The target is Immunity protein 53 from Flavobacteriaceae, or possibly one domain of it: MKIKWEPYNPEWIIEIAKEQIPEENEIIDNLKQCIKCFKESKAYYYFVYSENPNEPNSDWQFDENIILYSKENGEIVLDILKGKKIGGIEFLSRL

The starting binder is a nanobody (VHH) of 122 residues: EVQVVESGGGLVQPGGSLRLSCAASGFTFPFGASYVGWYRQAPGNQHERVAIISRSNITIYPDSVKGRFTISRDNAKNTGYLQMNSLKSEDTAVYYCATSGPDDDDGDVEYWGQGTQVTVSS

Structure prediction before any mutation:
């Protein structure tokens, strides 16, 4: 499978994050950097990609996930990496 | 080609336990199927989804099995699992594992195994 990065507009995520997790200033700031994505499937987009996630020296080191509610996109999961980078987004309603 | 094979079914008494396995192979990228799903079908019925573990490790269960079934996976082994406890006769069915992954062209292809029989009987 070839990795295809596409432009992405994260504003809708930023808006719901400000409403639902307003205390997470660093995460909200890092969402502004999610201006391109790699769509692994209809239900999962990467904002950071590594062939070897969670391996030593990987760029994709999982830290925590955060569940947000969107009226238009349903429940979503943000995968937060160490350093509060945004690793990806999962659309639970598309499963 | 991506391939999915279920195992671990069998005959068990009510109140018993079984653990099903779902072995996936043939991925052309690191194992990271978008989700693993378990479904079941009794004769004459449609498939019922009994567990999902999402790409982000969120688990989803219908009320009929919540608290009794637990889905998990081991990404290093490309294997999903369904732990079934407190089994009842109404859990008798063929259990199927499904996953999805990107592939050529339009992506979003679901892959299903052939099923494994679970029979709960006194």
């Amino acid at each position: 499978m070839k990795i295809k990065w596409e432009p992405y507009n994260p504003e809708w995520i930023i808006e719901i994050a400000k409403e639902q997790i307003p205390e997470e200033n660093e995460i909200i700031d890092n969402l502004k950097q999610c201006i391109k994505c790699f769509k692994e499937s209809k239900a999962y987009y990467y904002f950071v990609y590594s062939e070897n996630p969670n391996e030593p020296n990987s760029d994709w080191q999982f830290d925590e996930n955060i569940i947000l509610y969107s009226k238009e996109n349903g429940e979503i999961v943000l995968d937060i990496l160490k350093g509060k980078k945004i690793g990806g987004i999962e659309f639970l309603s598309r499963l | 080609e991506v391939q999915v094979v279920e195992s671990g079914g069998g005959l068990v008494q009510p109140g018993g336990s079984l653990r099903l396995s779902c072995a996936a192979s043939g991925f052309t990228f690191p194992f990271g199927a978008s989700y693993v799903g378990w479904y079941r079908q009794a004769p004459g019925n449609q498939h019922e989804r009994v567990a999902i573990i999402s790409r982000s490790n969120i688990t989803i269960y219908p009320d009929s099995v919540k608290g009794r079934f637990t889905i998990s996976r081991d990404n290093a082994k490309n294997t999903g699992y369904l732990q079934m406890n407190s089994l009842k006769s109404e859990d008798t069915a063929v259990y199927y594992c499904a996953t999805s992954g990107p592939d050529d062209d339009d992506g979003d292809v679901e892959y299903w195994g052939q099923g494994t029989q679970v029979t709960v009987s006194s």

The site lies largely on the target's strands and nearby loops. The binder's CDR2 meets acidic E40, D79 and E90, aromatic Y44 and Y46, and hydrophobic V77 and L92. CDR1 reaches target M1 and L95, while CDR3 lies against M1 and the stretch from E40 to K42. Residues are numbered sequentially along each chain, not by an antibody scheme. All structures and effects on binding described here are computed, not measured.

## Positions 30 and 54

What happens with P30N in CDR1 and S54N in CDR2? Binder P30 has no lasting contact with the target, while S54 hydrogen-bonds to target E90.

Predicted binding is far weaker, and the mutant cannot be placed reliably on the target. Asparagine may be too long to reproduce serine's hydrogen bond, though P30N could also contribute.

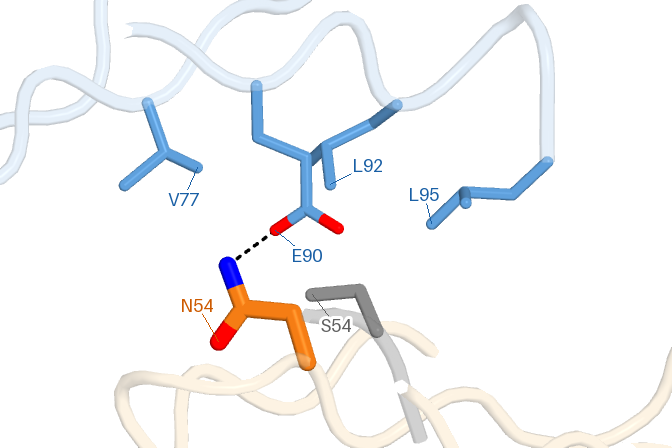
S54N is shown near target V77, E90, L92 and L95, with the old side chain gray, the new one orange and target residues blue. The close-ups each come from a single predicted structure, whose polar contacts are dashed; the text goes by what most predictions agree on, which may be fewer bonds.

## Positions 30 and 102

What comes of replacing two prolines through P30G and P102L? Binder P30 has no regular partner, and P102 in CDR3 rests against target M1 and E40.

Predicted binding is stronger, and this mutant becomes the parent sequence, the base for further replacements. G30 stays free of the target, and L102 lies against E40. Removing the rigid prolines may let the loops settle better, but neither replacement can be credited alone.

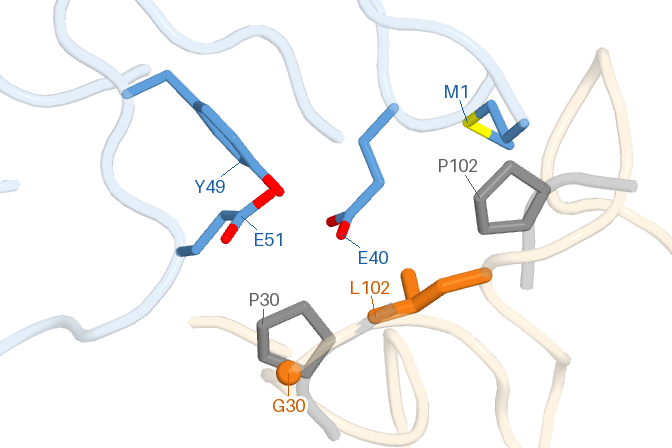
P102L and P30G appear with target M1, E40, Y49 and E51.

## Positions 56 and 107

How does the binder respond to S56R in CDR2 and G107S in CDR3? S56 touches target V77, hydrogen-bonds to D79 and E90, and makes backbone hydrogen bonds with N65 and E90. G107 has no stable contact.

The mutant has far weaker predicted binding and no dependable pose. Although arginine complements the nearby acids in charge, it probably cannot fit where the small hydroxyl sits.

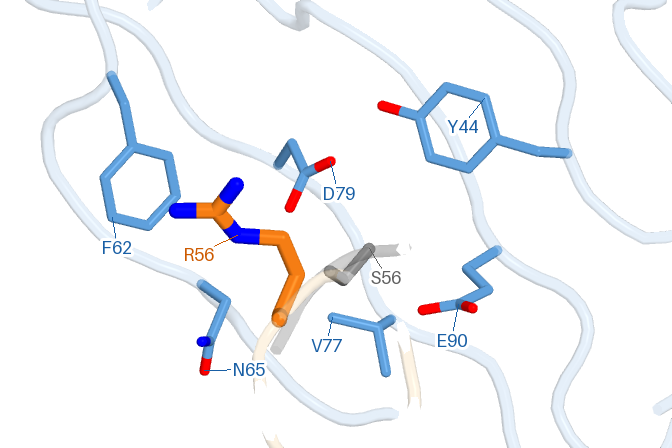
S56R is drawn among target N65, V77, D79 and E90.

## Positions 31 and 56

What about F31E in CDR1 with S56N? Binder F31 has no consistent partner, whereas S56 bonds to target D79 and E90.

Predicted binding is again far weaker, with no convincing complex. Asparagine is polar and much smaller than arginine, so the site may need serine's particular geometry. The new charge at position 31 could also matter.

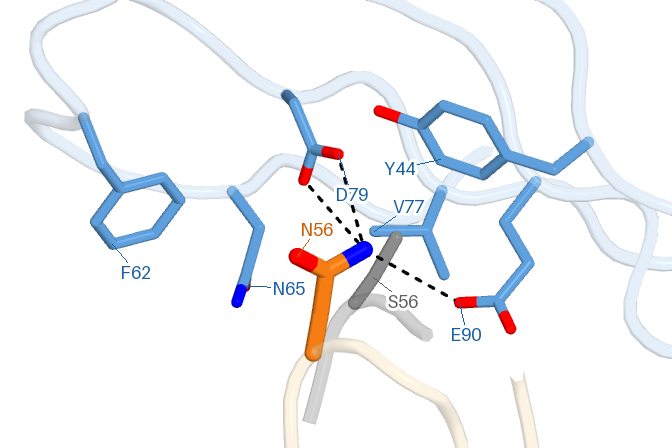
S56N is seen beside target Y44, N65, D79 and E90.

## Positions 34 and 104

Do S34R in CDR1 and D104E in CDR3 make a difference? Binder S34 makes no sustained contact, and D104 only grazes target M1.

Predicted binding is essentially unchanged, and the parent sequence is kept. Neither R34 nor E104 engages the target, which may be why the longer side chains are tolerated.

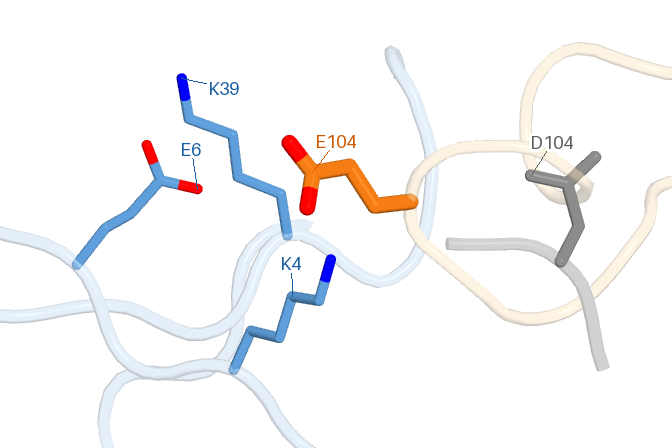
D104E is shown near target K4, E6 and K39, with the old binder laid onto the new pose.

## Positions 104 and 108

What follows when D104I and D108N remove two negative charges from CDR3? D104 brushes target M1, and D108 leans on K42.

The result is weaker predicted binding. I104 still only skims M1, while N108 touches S41 and hydrogen-bonds to the K42 backbone. Binder E110 also gains a salt bridge to K42, so the contacts do not readily explain the decline.

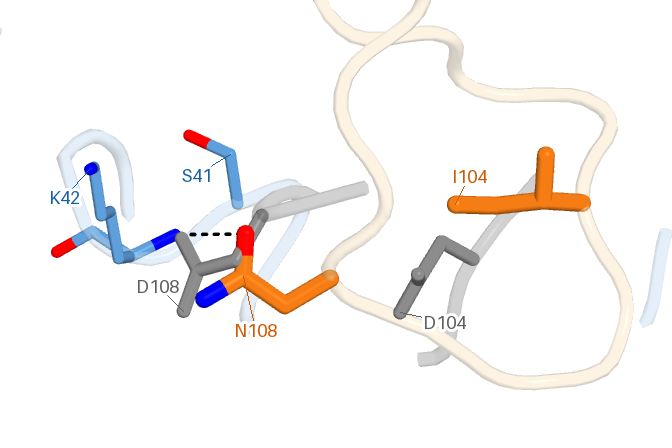
D108N and D104I appear with target S41 and K42, with the old binder superimposed on the new pose.

## Positions 30 and 56

How do G30H and S56K fare? Binder G30 has no steady partner, while S56 sits against target V77 and bonds to D79 and E90.

Predicted binding is far weaker, and no reliable pose emerges. Lysine, arginine and asparagine at position 56 all accompany large losses alongside different second replacements, which points to the missing serine as the likely cause.

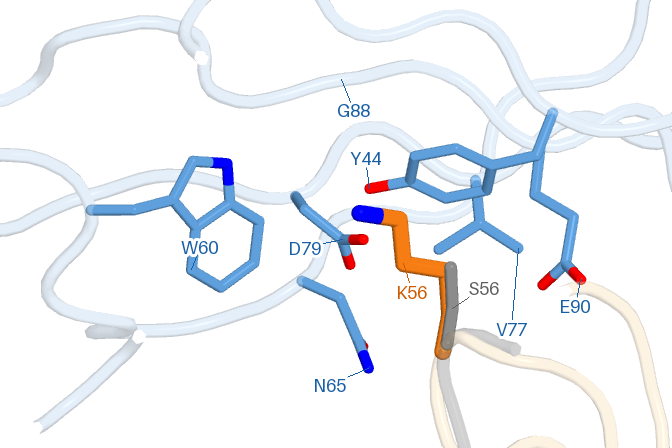
S56K is shown among target N65, V77, D79 and E90, with the mutant laid onto the earlier design's pose.

## Positions 54, 55 and 108

What is the effect of S54V, R55Y and D108K together? Binder S54 bonds to target E90, and D108 touches K42. R55 in CDR2 forms a salt bridge with E40, lies against Y44 and Y46, hydrogen-bonds to Y46 and makes a backbone hydrogen bond with E90.

Far weaker predicted binding follows, with the binder's placement uncertain. Any of the three could be responsible: valine lacks the hydroxyl, tyrosine lacks the charge, and lysine brings a like charge toward target K42.

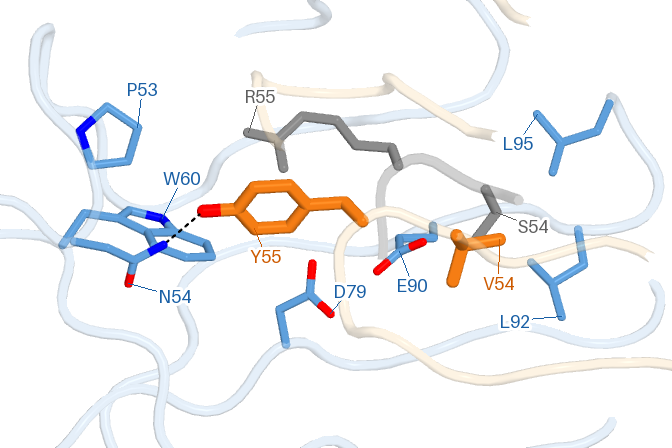
R55Y and S54V are drawn with target W60, D79, E90 and L95.

## Positions 31 and 54

Where do F31T and S54Y lead? Binder F31 has no persistent contact, and the S54 hydroxyl bonds to target E90.

Predicted binding is far weaker, and the model finds no trustworthy arrangement. Tyrosine keeps a hydroxyl but carries it on a large ring, probably too far out for the same bond.

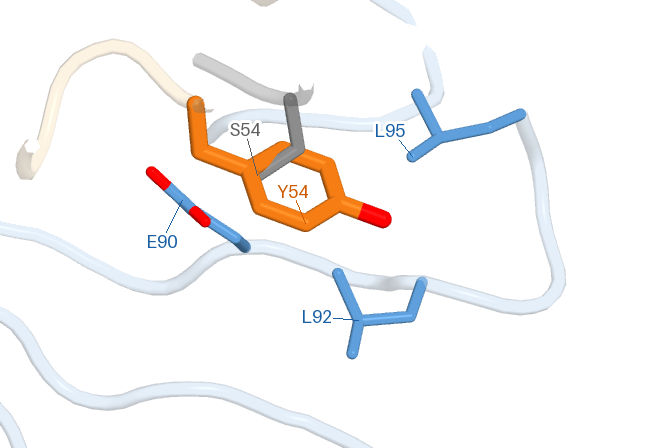
S54Y appears beside target E90, L92 and L95.

## Positions 106, 107 and 108

What if CDR3 takes D106G, G107T and D108E? Of the old residues, only D108 consistently touches the target, at K42.

Predicted binding is stronger, making this the new parent sequence. G106 grazes target M1, T107 has no stable partner, and E108 meets S41 and hydrogen-bonds to the K42 backbone. Binder F29 gains contact with target I3, and L102 with F38, although R55 loses its salt bridge to E40. The added hydrophobic packing may outweigh that loss.

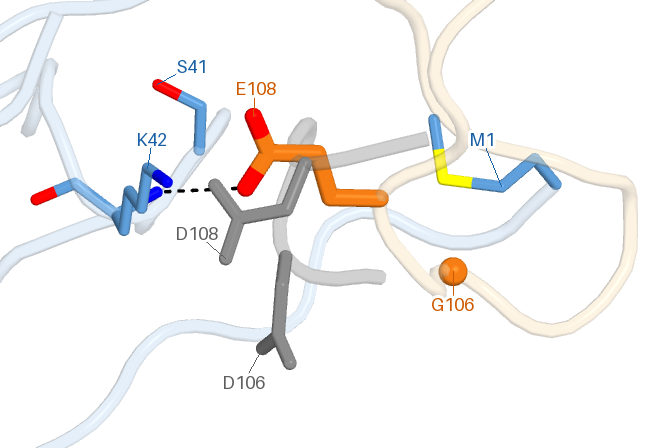
D108E and D106G are shown with target M1, S41 and K42, with the old binder overlaid on the new pose.

## Positions 35 and 108

How does a mutant with Y35I and E108Y behave? Y35 in CDR1 rests on target L95, while E108 contacts S41 and the K42 backbone.

Its predicted binding is far weaker, and its pose is unresolved. Isoleucine may not cover L95 as the ring does, or tyrosine may fit poorly beside K42.

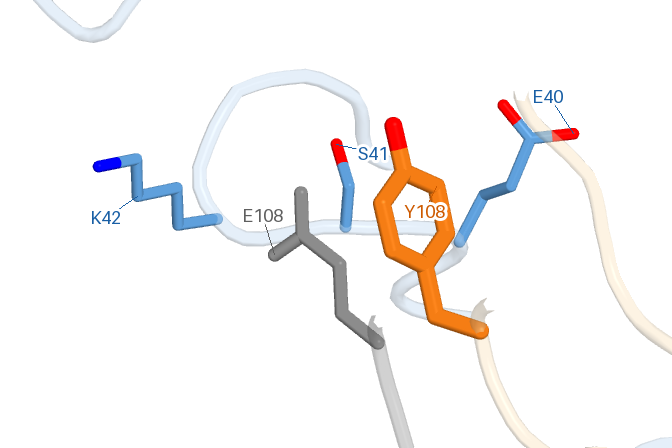
E108Y is drawn next to target E40, S41 and K42.

## Positions 34 and 102

What do S34H and L102Y bring? Binder S34 has no regular contact, while L102 nestles against target M1, F38 and E40.

They bring weaker predicted binding. H34 finds no partner, and Y102 touches M1 and hydrogen-bonds to the E40 backbone but leaves F38. Binder R55 regains its salt bridge, while F29 loses target I3 and Y49. The polar gains seem not to repay the lost packing.

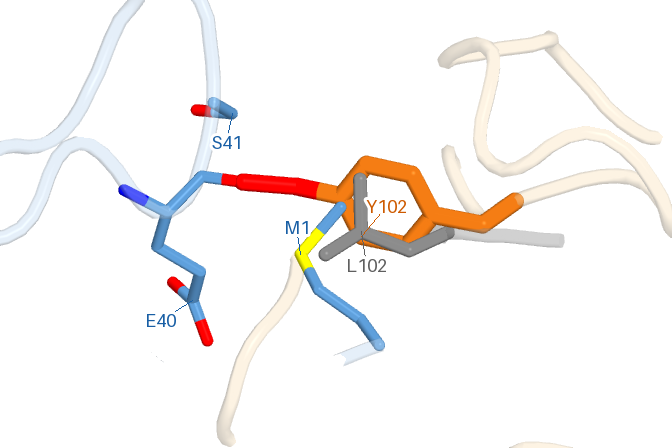
L102Y appears near target M1, E40 and S41, with the old binder laid onto the new pose.

## Positions 29 and 54

What results from F29K with S54H? F29 in CDR1 lies against target M1, I3 and Y49, and S54 bonds to E90.

Predicted binding becomes far weaker, leaving no credible pose. Lysine puts a charge on a hydrophobic patch and histidine may crowd E90, so either could account for it.

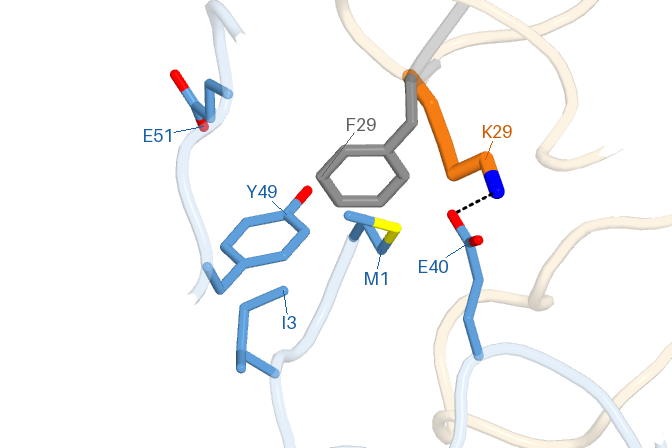
F29K is shown with target M1, I3, E40 and Y49.

## Positions 34 and 35

What happens when S34Y and Y35N shift a tyrosine one place along CDR1? S34 has no lasting partner, and Y35 covers target L95.

Predicted binding is far weaker, with no well-defined complex. Both mutants that lose Y35 fare badly, suggesting that its ring matters at that exact position, though neither changes it alone.

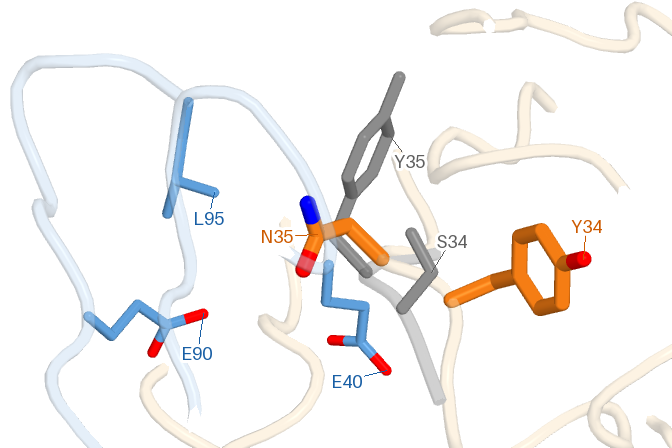
Y35N and S34Y are seen with target E40, E90 and L95.

## Positions 55, 104 and 108

How do R55F, D104Y and E108Q compare with the parent sequence? Binder R55 contacts target Y44, Y46 and E90, D104 skims M1, and E108 meets S41 and the K42 backbone.

The mutant cannot be positioned with confidence, and predicted binding is far weaker. Phenylalanine offers neither a hydrogen bond to Y46 nor a positive charge for this acidic area, a plausible cause among the three replacements.

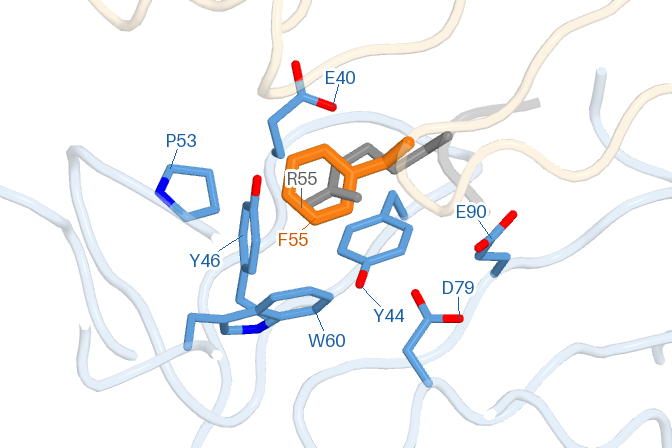
R55F is drawn among target E40, Y44, Y46 and E90.

## Positions 106 and 108

What does restoring two aspartates through G106D and E108D do? Binder G106 brushes target M1, and E108 contacts S41 and the K42 backbone.

Predicted binding is weaker. D106 grazes target K4, and D108 touches S41 and K42 and keeps the backbone bond. The R55 salt bridge returns, but binder F29 loses I3 and Y49, and L102 loses F38. Since T107 remains, G106, E108 or both appear to support that packing indirectly.

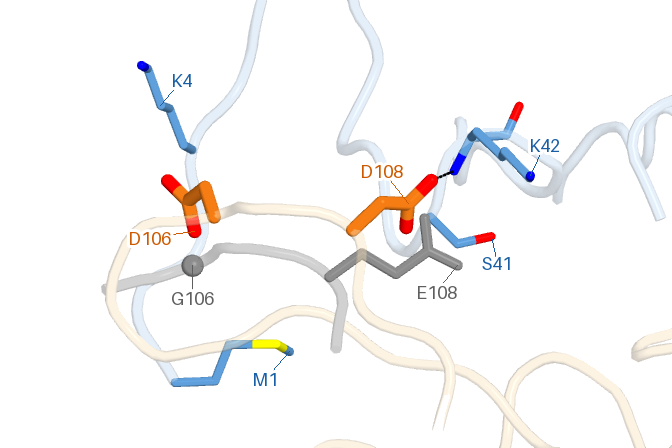
E108D and G106D appear with target M1, K4, S41 and K42.

## Positions 34 and 109

What changes with S34G in CDR1 and V109K in CDR3? Neither old residue makes sustained contact with the target.

Predicted binding is stronger, and both replacements join the parent sequence. G34 lightly touches target E40, and K109 has no steady partner. Binder F31 now meets target Y46, Y49 and P53, while R55 loses its packing against Y46 and E108 its bond to the K42 backbone. Glycine may give CDR1 the flexibility to bring F31 in, though its effect cannot be separated from that of V109K.

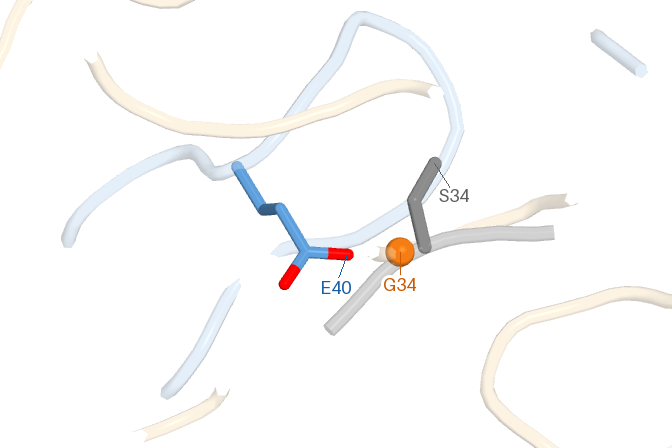
S34G is shown beside target E40.

## What does this target want from a binder?

The best design overall carries P30G, S34G, P102L, D106G, G107T, D108E and V109K: EVQVVESGGGLVQPGGSLRLSCAASGFTFGFGAGYVGWYRQAPGNQHERVAIISRSNITIYPDSVKGRFTISRDNAKNTGYLQMNSLKSEDTAVYYCATSGLDDDGTEKEYWGQGTQVTVSS

Its predicted binding is far stronger than the starting binder's, and its interface is modelled with confidence.

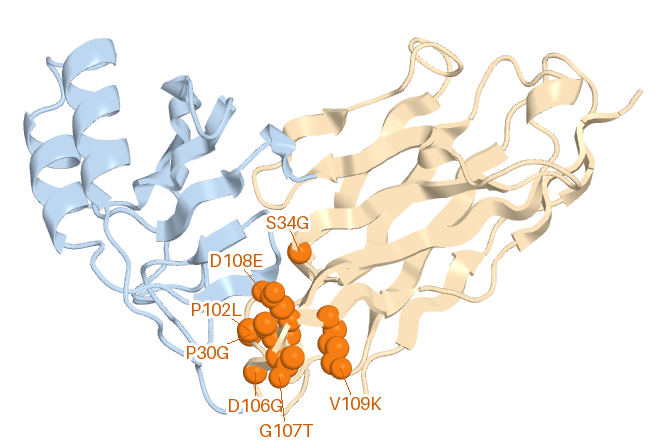
The whole final complex shows the target in pale blue and the binder in pale orange, with side chains that differ from the start as orange spheres.

The predictions favor keeping the polar core of CDR2: small hydroxyl side chains at S54 for target E90 and at S56 for D79 and E90. Between them, R55 touches Y44 and hydrogen-bonds to Y46. Its salt bridge with E40 appears in the final model but does not track stronger predicted binding.

Around this core, they favor aromatic and hydrophobic packing. Binder F29 covers target M1, I3, F38, Y46 and Y49, while F31 covers Y46, Y49, P53 and W60. Binder Y35 and I52 lie against target L95, whose backbone bonds to framework R49, and binder I58 meets L92. In CDR3, the favored combination sets L102 against target E40, bonds T107 to K4 and rests E108 on S41. Every gain includes a new glycine with little direct contact, which suggests that loop freedom helps, although none is tested alone.

The predictions argue against larger side chains at binder positions 54 and 56, aromatic replacements for R55, losing the rings of F29 or Y35, and trading hydrophobic packing for extra polar bonds. Each of these cautions is inferred from mutants with several replacements.